# Mutating a nanobody against a bacterial MmcQ/YjbR family DNA-binding protein

Target sequence: MDIAELREYCLAKKGTTEDYPFDETTLCLRVGGKIFAITDIVKLPFTVNLKCDPERAIELRERYSNIIPGYHMNKKLWNTVEPGGEVDDTLMRQLIDHSYELIFASLKKKQRDEILGN

Starting nanobody, numbered sequentially rather than by an antibody scheme: QVQLVESGGGLVQAGGSLRLSCAASGYTVSIMPAGWYRQAPGKERELVAGISVGDGRTYYADSVKGRFTISRDNAKNTVYLQMNSLKPEDTAVYYCAALDPEYPEDIYWGQGTQVTVSS

Predicted starting complex, target first:
Amino acid sequence: MDIAELREYCLAKKGTTEDYPFDETTLCLRVGGKIFAITDIVKLPFTVNLKCDPERAIELRERYSNIIPGYHMNKKLWNTVEPGGEVDDTLMRQLIDHSYELIFASLKKKQRDEILGN
Amino acid sequence: QVQLVESGGGLVQAGGSLRLSCAASGYTVSIMPAGWYRQAPGKERELVAGISVGDGRTYYADSVKGRFTISRDNAKNTVYLQMNSLKPEDTAVYYCAALDPEYPEDIYWGQGTQVTVSS
Repeated sequence: MDIAELREYCLAKKGTTEDYPFDETTLCLRVGGKIFAITDIVKLPFTVNLKCDPERAIELRERYSNIIPGYHMNKKLWNTVEPGGEVDDTLMRQLIDHSYELIFASLKKKQRDEILGN
Repeated sequence: QVQLVESGGGLVQAGGSLRLSCAASGYTVSIMPAGWYRQAPGKERELVAGISVGDGRTYYADSVKGRFTISRDNAKNTVYLQMNSLKPEDTAVYYCAALDPEYPEDIYWGQGTQVTVSS
């Protein structure tokens, strides 16, 4: 999965917006105004920061060498993920969905209802 | 909770200089991406300068490049915007924004400081 595919997949999720809050290269993907994915669109190798349940994050880091504790961020609750090898597109979509769902669940009920169209 | 407090705004004549400060509480500025935004009356808030985490790489909007300098002082836990060669078009409320790496879901904003440049 490359940056264009990741961006497209994220933006297809309900209530997702994007911005560059501090420069022209740090892309933030948001739901209800809260960030669920952060990436640098020009830095190599391509990585994305995603929120994760802390126990699942430990298991993922033990299993996959290209999933590490969040770089320059909360190392308990965020992973830095380099797509490729055993971290295929199916797993990448699962990790993005998981981060989105965690952030969506953290929103106030009124915000969640507005995003869903209720 | 992260708190940002701006200071240093005021009235200045065109061609003058001002230095804005953004003091952060409860954490080290060196690990935070931060930026300065401005909002003129009737306009959208726009990013004018940013400073990255780690390497301290800077960004400037074209309208301020060469006149404004963003920096940080880790000992004082403060981010600065040095504004030189000010123009009436620079008149706006200036806001500091930062991301807390421990809770990166949110971007934190100061209350803003008014900068007015008279001709």

All structures and outcomes below were predicted computationally, and none has been tested in the laboratory.

## Leu99→Ile

In the starting nanobody, Leu99 of CDR3 rested against the target's Phe22. Exchanging it for its isomer was predicted to improve binding, and this candidate became the incumbent. Ile99 kept the contact and the nanobody's Ala97 joined it, while Pro101 stopped packing against the target's Met73. Branching closer to the backbone may have seated the aromatic ring more snugly.

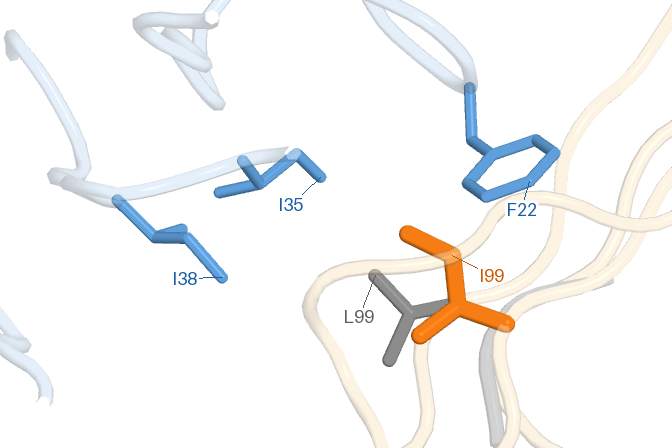
Leu99→Ile near target Phe22, Ile35 and Ile38, with the old side chain gray, the new one orange and target residues blue. The close-ups each come from a single predicted structure, whose polar contacts are dashed; a bond that most other predictions lack is treated as absent in the text.

## Glu105→Asp

Glu105 of CDR3 formed a salt bridge with the target's Lys51, a backbone hydrogen bond with its Ile35 and a packing contact with its Ile103. The candidate was predicted to bind far worse. Asp105 preserved everything but the salt bridge, and the nanobody's Ala97 left Phe22. With the backbone held in place, a side chain one methylene shorter probably could not reach the lysine.

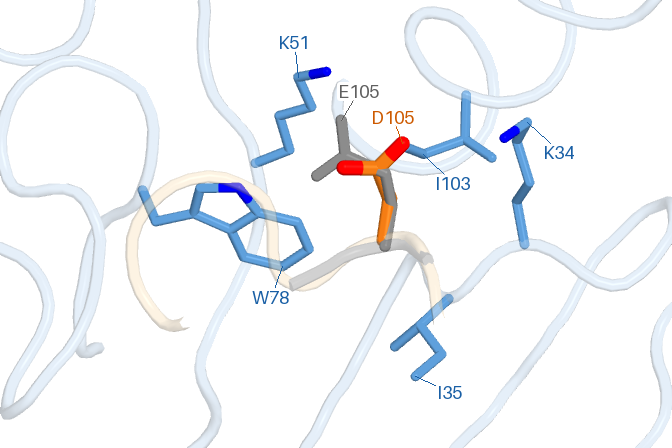
Glu105→Asp among target Lys34, Ile35, Lys51, Trp78 and Ile103.

## Tyr59→Ile

Tyr59 of CDR2 lay against the target's Asp23 and Glu24. Isoleucine here was expected to reduce affinity sharply. It still touched both residues and added the target's Phe22, so the contacts alone did not explain the loss. A short, branched side chain may have covered this acidic loop less well than a longer one with a flat face.

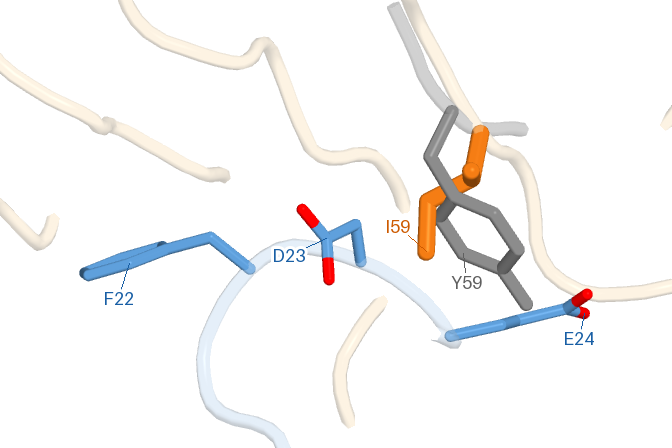
Tyr59→Ile beside target Phe22, Asp23 and Glu24.

## Pro101→His and Asp106→Trp

Both positions were in CDR3, where Pro101 shared a backbone hydrogen bond with the target's Asn74 and Asp106 formed a salt bridge with its Lys34. The pair was predicted to impair binding. His101 kept its bond, packed against the target's His72 and Met73, and hydrogen-bonded to the Met73 backbone. Trp106 and the neighboring Glu105 leaned on Lys34, but the salt bridge was gone, as was Ala97's contact with Phe22. Losing the charge pair or proline's rigidity may have outweighed the gains.

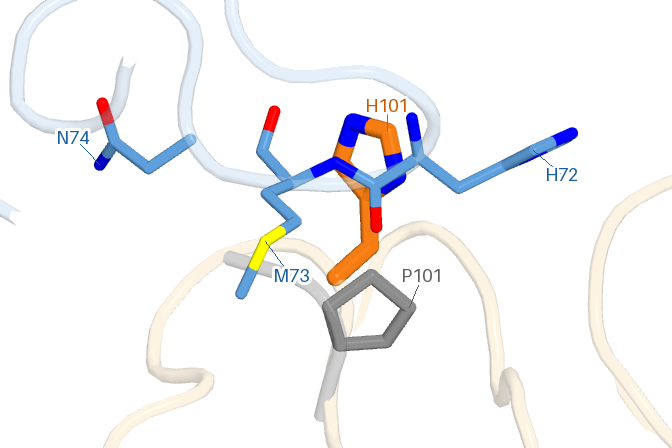
Pro101→His alongside target His72, Met73 and Asn74.

## Pro104→Asn

Pro104 of CDR3 nestled against the target's Met73 and Trp78. The asparagine candidate ranked far lower than the incumbent. It could not be placed reliably on the target, leaving its contacts unknown. Proline likely both stiffened the loop and offered a compact nonpolar surface, neither of which a flexible amide would supply.

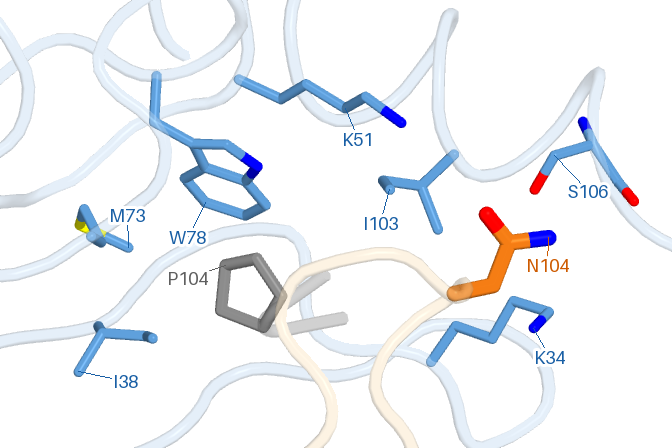
Pro104→Asn, overlaid on the incumbent's pose, near target Met73 and Trp78.

## Gly54→Ser and Glu105→Gln

Gly54 of CDR2 only grazed the target's His72, whereas Glu105 held the salt bridge to its Lys51. Together the mutations were expected to hurt considerably. Ser54 brushed the target's Asp40, Lys43, Tyr71 and His72. Gln105 kept the backbone bond and packed against the target's Lys34, Ile35 and Ile103, but could form no salt bridge. The serine's share was not isolated, yet the result agreed with Glu105→Asp in suggesting that position 105 needed both length and charge.

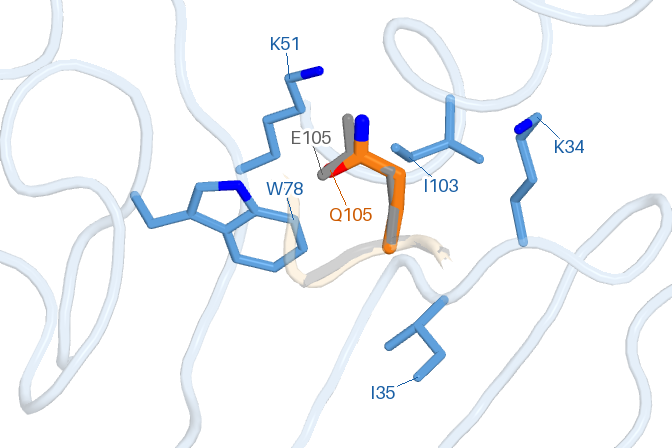
Glu105→Gln surrounded by target Lys34, Ile35, Lys51, Trp78 and Ile103.

## Gly54→Leu and Ala98→Ser

Gly54 made slight contact with the target's His72, as did Ala98 of CDR3 with its Phe22. This candidate was predicted to bind worse. Ser98 remained peripheral, but Leu54 packed against the target's Thr26 and Asp40, and the nanobody's Ser52 gained hydrogen bonds to Asp23 and Thr26. Meanwhile, its Val53 left His72, its Ala97 left Phe22, and its Asp55 came close to the target's Asp40. Repulsion between these aspartates may have contributed to the cost.

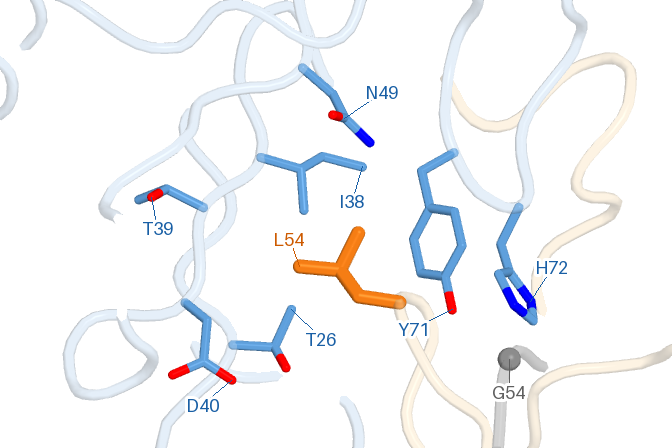
Gly54→Leu near target Thr26, Asp40 and His72, with the incumbent overlaid on the new pose.

## Glu102→Tyr

Glu102 of CDR3 lay against the target's Asn74 and hydrogen-bonded to it through its own backbone. Tyrosine was predicted to impair binding severely. Both interactions survived, so the contacts offered no explanation. A bulky ring may have been hard to accommodate in this part of the loop.

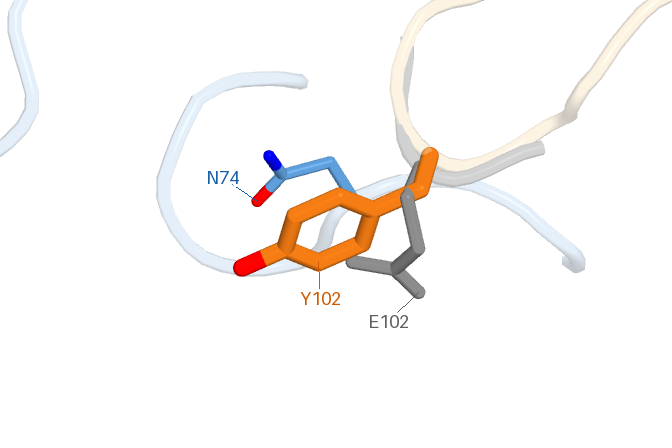
Glu102→Tyr next to target Asn74.

## Gly35→Ser and Gly54→Asp

Gly35 of CDR1 and Gly54 of CDR2 sat at the margins of the target's Phe22 and His72, respectively. Replacing both left predicted binding about the same, and the incumbent stayed. Ser35 packed against Phe22 and hydrogen-bonded to the backbone of the target's Pro21, while Asp54 formed a salt bridge with its Lys43. The nanobody's Ile107 also reached the target's Ile35, though Ala97 lost Phe22. The new polar bonds may merely have repaid the cost of shedding water.

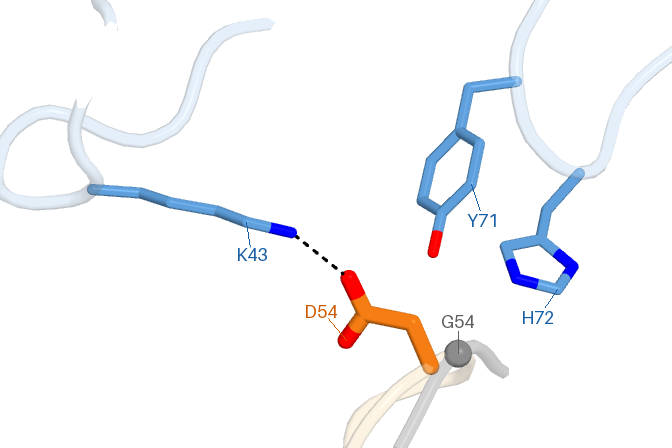
Gly54→Asp near target Lys43, Tyr71 and His72.

## Gly35→Leu and Ile99→Val

Both nanobody residues bordered the target's Phe22, Gly35 loosely and Ile99 closely. The double mutation was expected to reduce affinity greatly. No dependable model of the complex emerged. Leucine may have crowded a space that had accepted serine, or valine may have been too small to support the ring; this candidate could not distinguish the two.

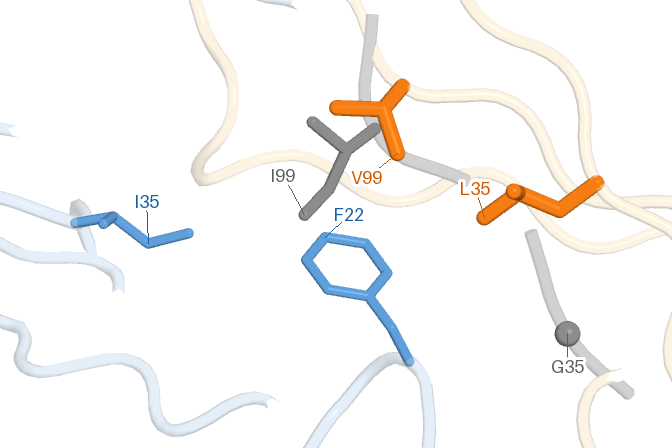
Ile99→Val and Gly35→Leu near target Phe22 and Ile35.

## Ile99→Leu and Pro104→Phe

Ile99 packed against the target's Phe22, and Pro104 against its Met73 and Trp78. The candidate ranked far lower. Leu99 still met Phe22, and Phe104 spread across the target's His72, Met73, Asn74 and Trp78. The nanobody's Tyr103 gained contacts with Leu77 and Trp78, and its Glu105 with Lys34. However, Pro101 lost its backbone bond to Asn74, and Ala97 left Phe22. Reversing the earlier gain at position 99 probably cost something, and the large ring may also have distorted CDR3.

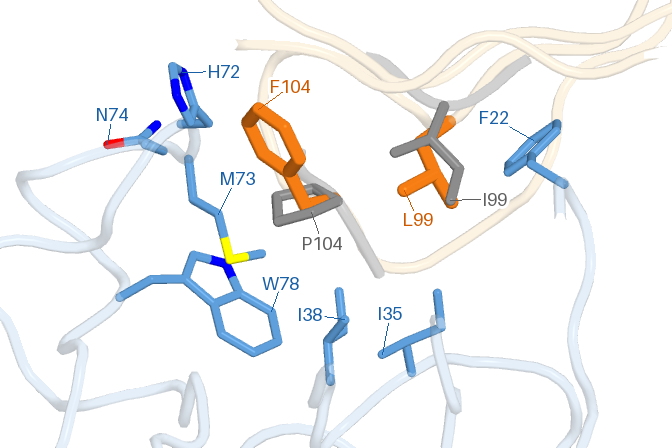
Pro104→Phe and Ile99→Leu with target Phe22, His72, Met73, Asn74 and Trp78.

## Asp106→Ser

This mutation changed only Asp106, the salt-bridge partner of the target's Lys34. It was predicted to impair binding. The short, neutral serine scarcely reached the lysine, and no other contacts changed. The charge pair therefore appeared useful, although losing it cost less than losing the one at position 105.

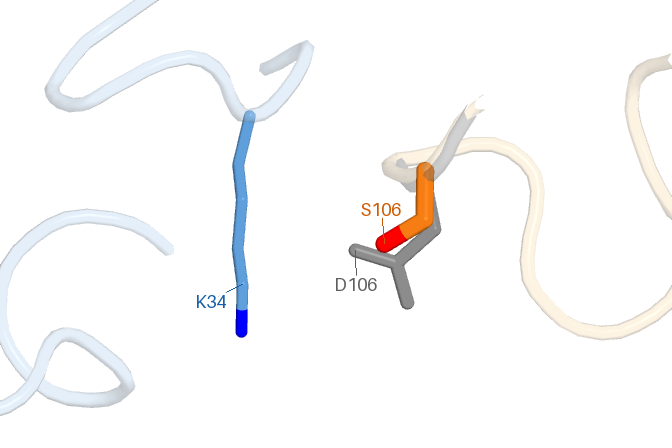
Asp106→Ser opposite target Lys34.

## Pro104→Asp and Asp106→Gln

In the incumbent, Pro104 met the target's Met73 and Trp78, while Asp106 paired with its Lys34. The candidate was predicted to bind much worse, and its position on the target was uncertain. Placing a charge against a nonpolar patch and neutralizing a salt-bridge partner could each have contributed, in keeping with the single mutations at these positions.

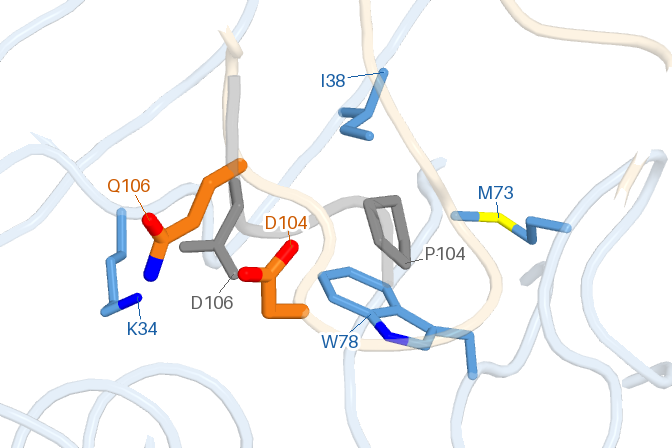
Pro104→Asp and Asp106→Gln, overlaid on the incumbent's pose, near target Lys34, Met73 and Trp78.

## Gly50→Ile

Gly50 of CDR2 lay just within reach of the target's Phe22. Isoleucine was expected to hurt badly. The prediction settled on no trustworthy arrangement of the two proteins. The glycine's value may have been the room it left for the target's ring, which a branched side chain would take up.

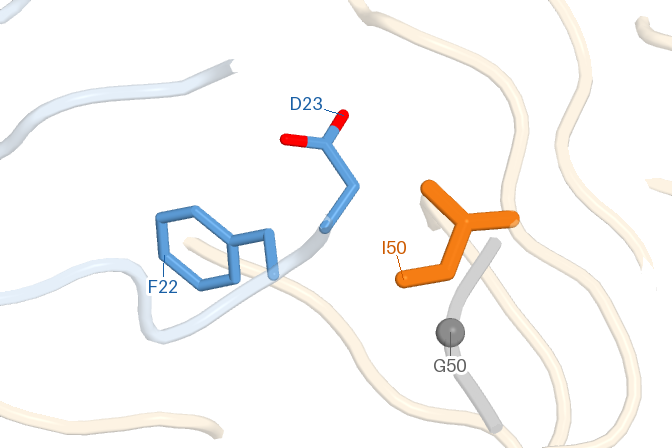
Gly50→Ile close to target Phe22 and Asp23.

## Ala34→Asp

The nanobody's Ala34, in CDR1, had only marginal contact with the target's Phe22. With aspartate there, the candidate ranked far lower and had no convincing bound pose. A carboxylate may have been poorly tolerated in a sheltered, nonpolar setting, perhaps unsettling the nanobody's own packing.

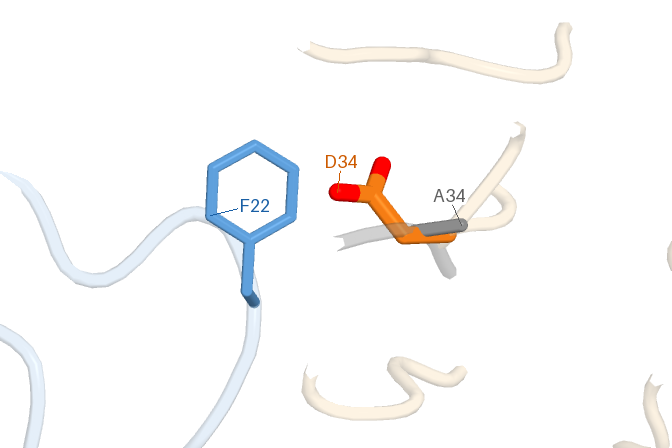
Ala34→Asp in the vicinity of target Phe22.

## Tyr59→Phe

This mutation removed only the hydroxyl from the nanobody's Tyr59, which rested on the target's Asp23 and Glu24. Predicted binding was essentially unchanged, and the incumbent was retained. Phe59 made the same contacts, suggesting that the ring had done the work and the hydroxyl had added little.

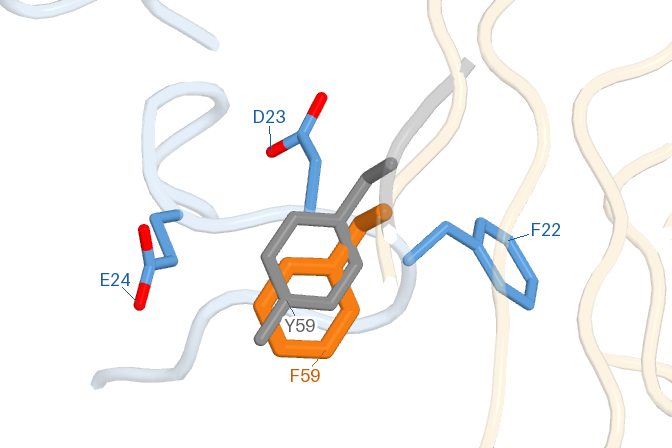
Tyr59→Phe beside target Phe22, Asp23 and Glu24.

## Tyr59→Arg and Glu102→Thr

Tyr59 covered the target's Asp23 and Glu24, while Glu102 packed against and hydrogen-bonded to its Asn74. The combination was expected to enhance affinity, and it became the incumbent. Arg59 retained the packing and added hydrogen bonds to the backbones of the target's Tyr20 and Asp23. Thr102 kept only the backbone bond to Asn74. Elsewhere, the nanobody's Met32, Pro33 and Tyr37 gained contacts with Met73, Thr26 and Phe22, respectively, while its Leu47 left Phe22 and its Val53 left His72.

Arginine's long chain and flat, positive, hydrogen-bonding tip plausibly suited the acidic loop. Neither mutation was tested alone, however, so the gain belonged to the pair.

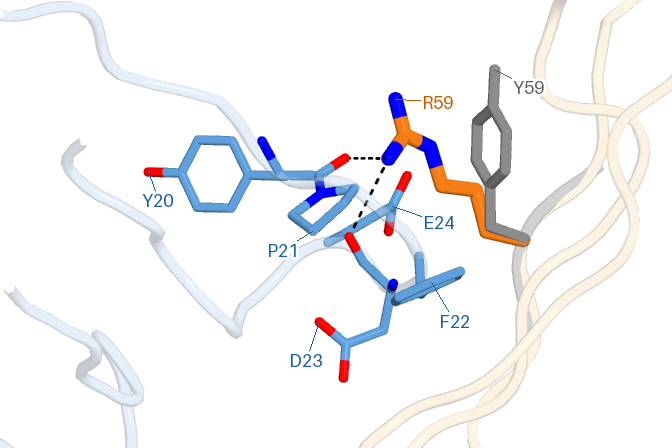
Tyr59→Arg along target Tyr20 to Glu24, with the preceding design overlaid on the new pose.

## Ser30→Leu

Ser30 of CDR1 had no consistent contact with the target. Even so, leucine was predicted to impair binding strongly. It made no lasting contact either, and a hydrogen bond between the nanobody's Ser52 and the target's Asp23 disappeared. That distant change hardly explained so large a loss; an altered CDR1 shape was one possibility.

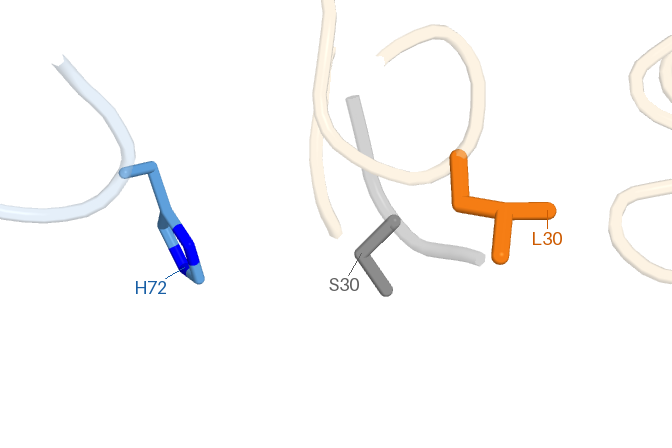
Ser30→Leu shown with target His72.

## Ala34→Met

The nanobody's Ala34, at the fringe of the target's Phe22, was replaced with a long, flexible side chain. The candidate was predicted to bind better and became the incumbent. Met34 still only skimmed Phe22, while the nanobody's Met32 lost Met73, Pro33 lost Thr26 and Ser52 lost its bond to Asp23. The contacts thus did not account for the gain. Methionine may have improved the nanobody's internal packing, which would also fit aspartate's poor showing here.

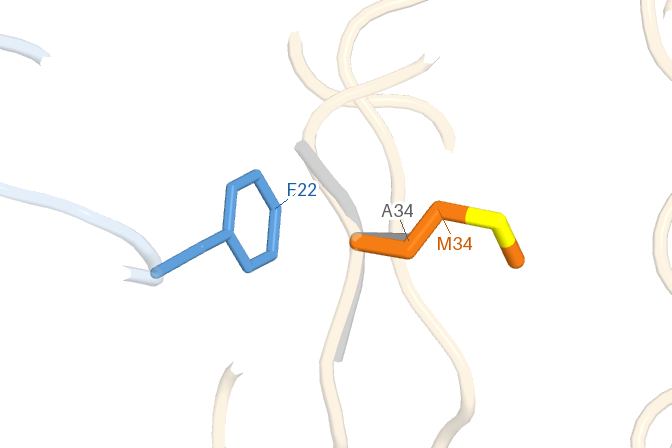
Ala34→Met in the vicinity of target Phe22.

## The final design

The best design carried Ala34→Met, Tyr59→Arg, Leu99→Ile and Glu102→Thr. It was predicted to bind far better than the starting nanobody, with a confidently modelled interface.

Final sequence: QVQLVESGGGLVQAGGSLRLSCAASGYTVSIMPMGWYRQAPGKERELVAGISVGDGRTRYADSVKGRFTISRDNAKNTVYLQMNSLKPEDTAVYYCAAIDPTYPEDIYWGQGTQVTVSS

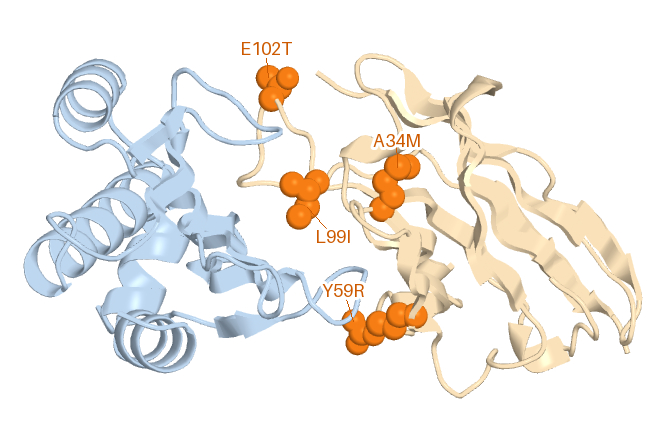
The final complex, with the target pale blue, the nanobody pale orange and side chains that differ from the start as orange spheres.

## What the predictions favored

The target's Phe22 called for a close-fitting, largely nonpolar pocket, supplied by the nanobody's Pro33, Tyr37, Ala97, Ile99 and Ile107, with Tyr37 also bonding to the backbone of the target's Pro21. Isoleucine was preferred to leucine at position 99. The predictions favored leaving Gly50 alone and keeping position 35 small, although the evidence at 35 came only from double mutations.

Along CDR3, the predictions favored acidic partners for the target's lysines: a full-length glutamate at 105 for Lys51 and aspartate at 106 for Lys34. Proline at 104 suited the target's Met73 and Trp78 better than any replacement tried. Backbone hydrogen bonds from positions 101 and 102 to the target's Asn74, and from 105 to its Ile35, anchored the loop.

Opposite the target's Asp23 and Glu24, position 59 accepted an aromatic ring and did best as arginine, in combination with threonine at 102. In CDR1, methionine was favored at 34 and serine over leucine at 30, despite little or no direct contact.

The changes to avoid were shortening or neutralizing the acidic residues at 105 and 106, replacing Pro104, crowding the Phe22 pocket, and introducing aspartate at 34, isoleucine at 59 or tyrosine at 102. Extra contacts alone were a poor guide, since several candidates gained them without any improvement in predicted binding.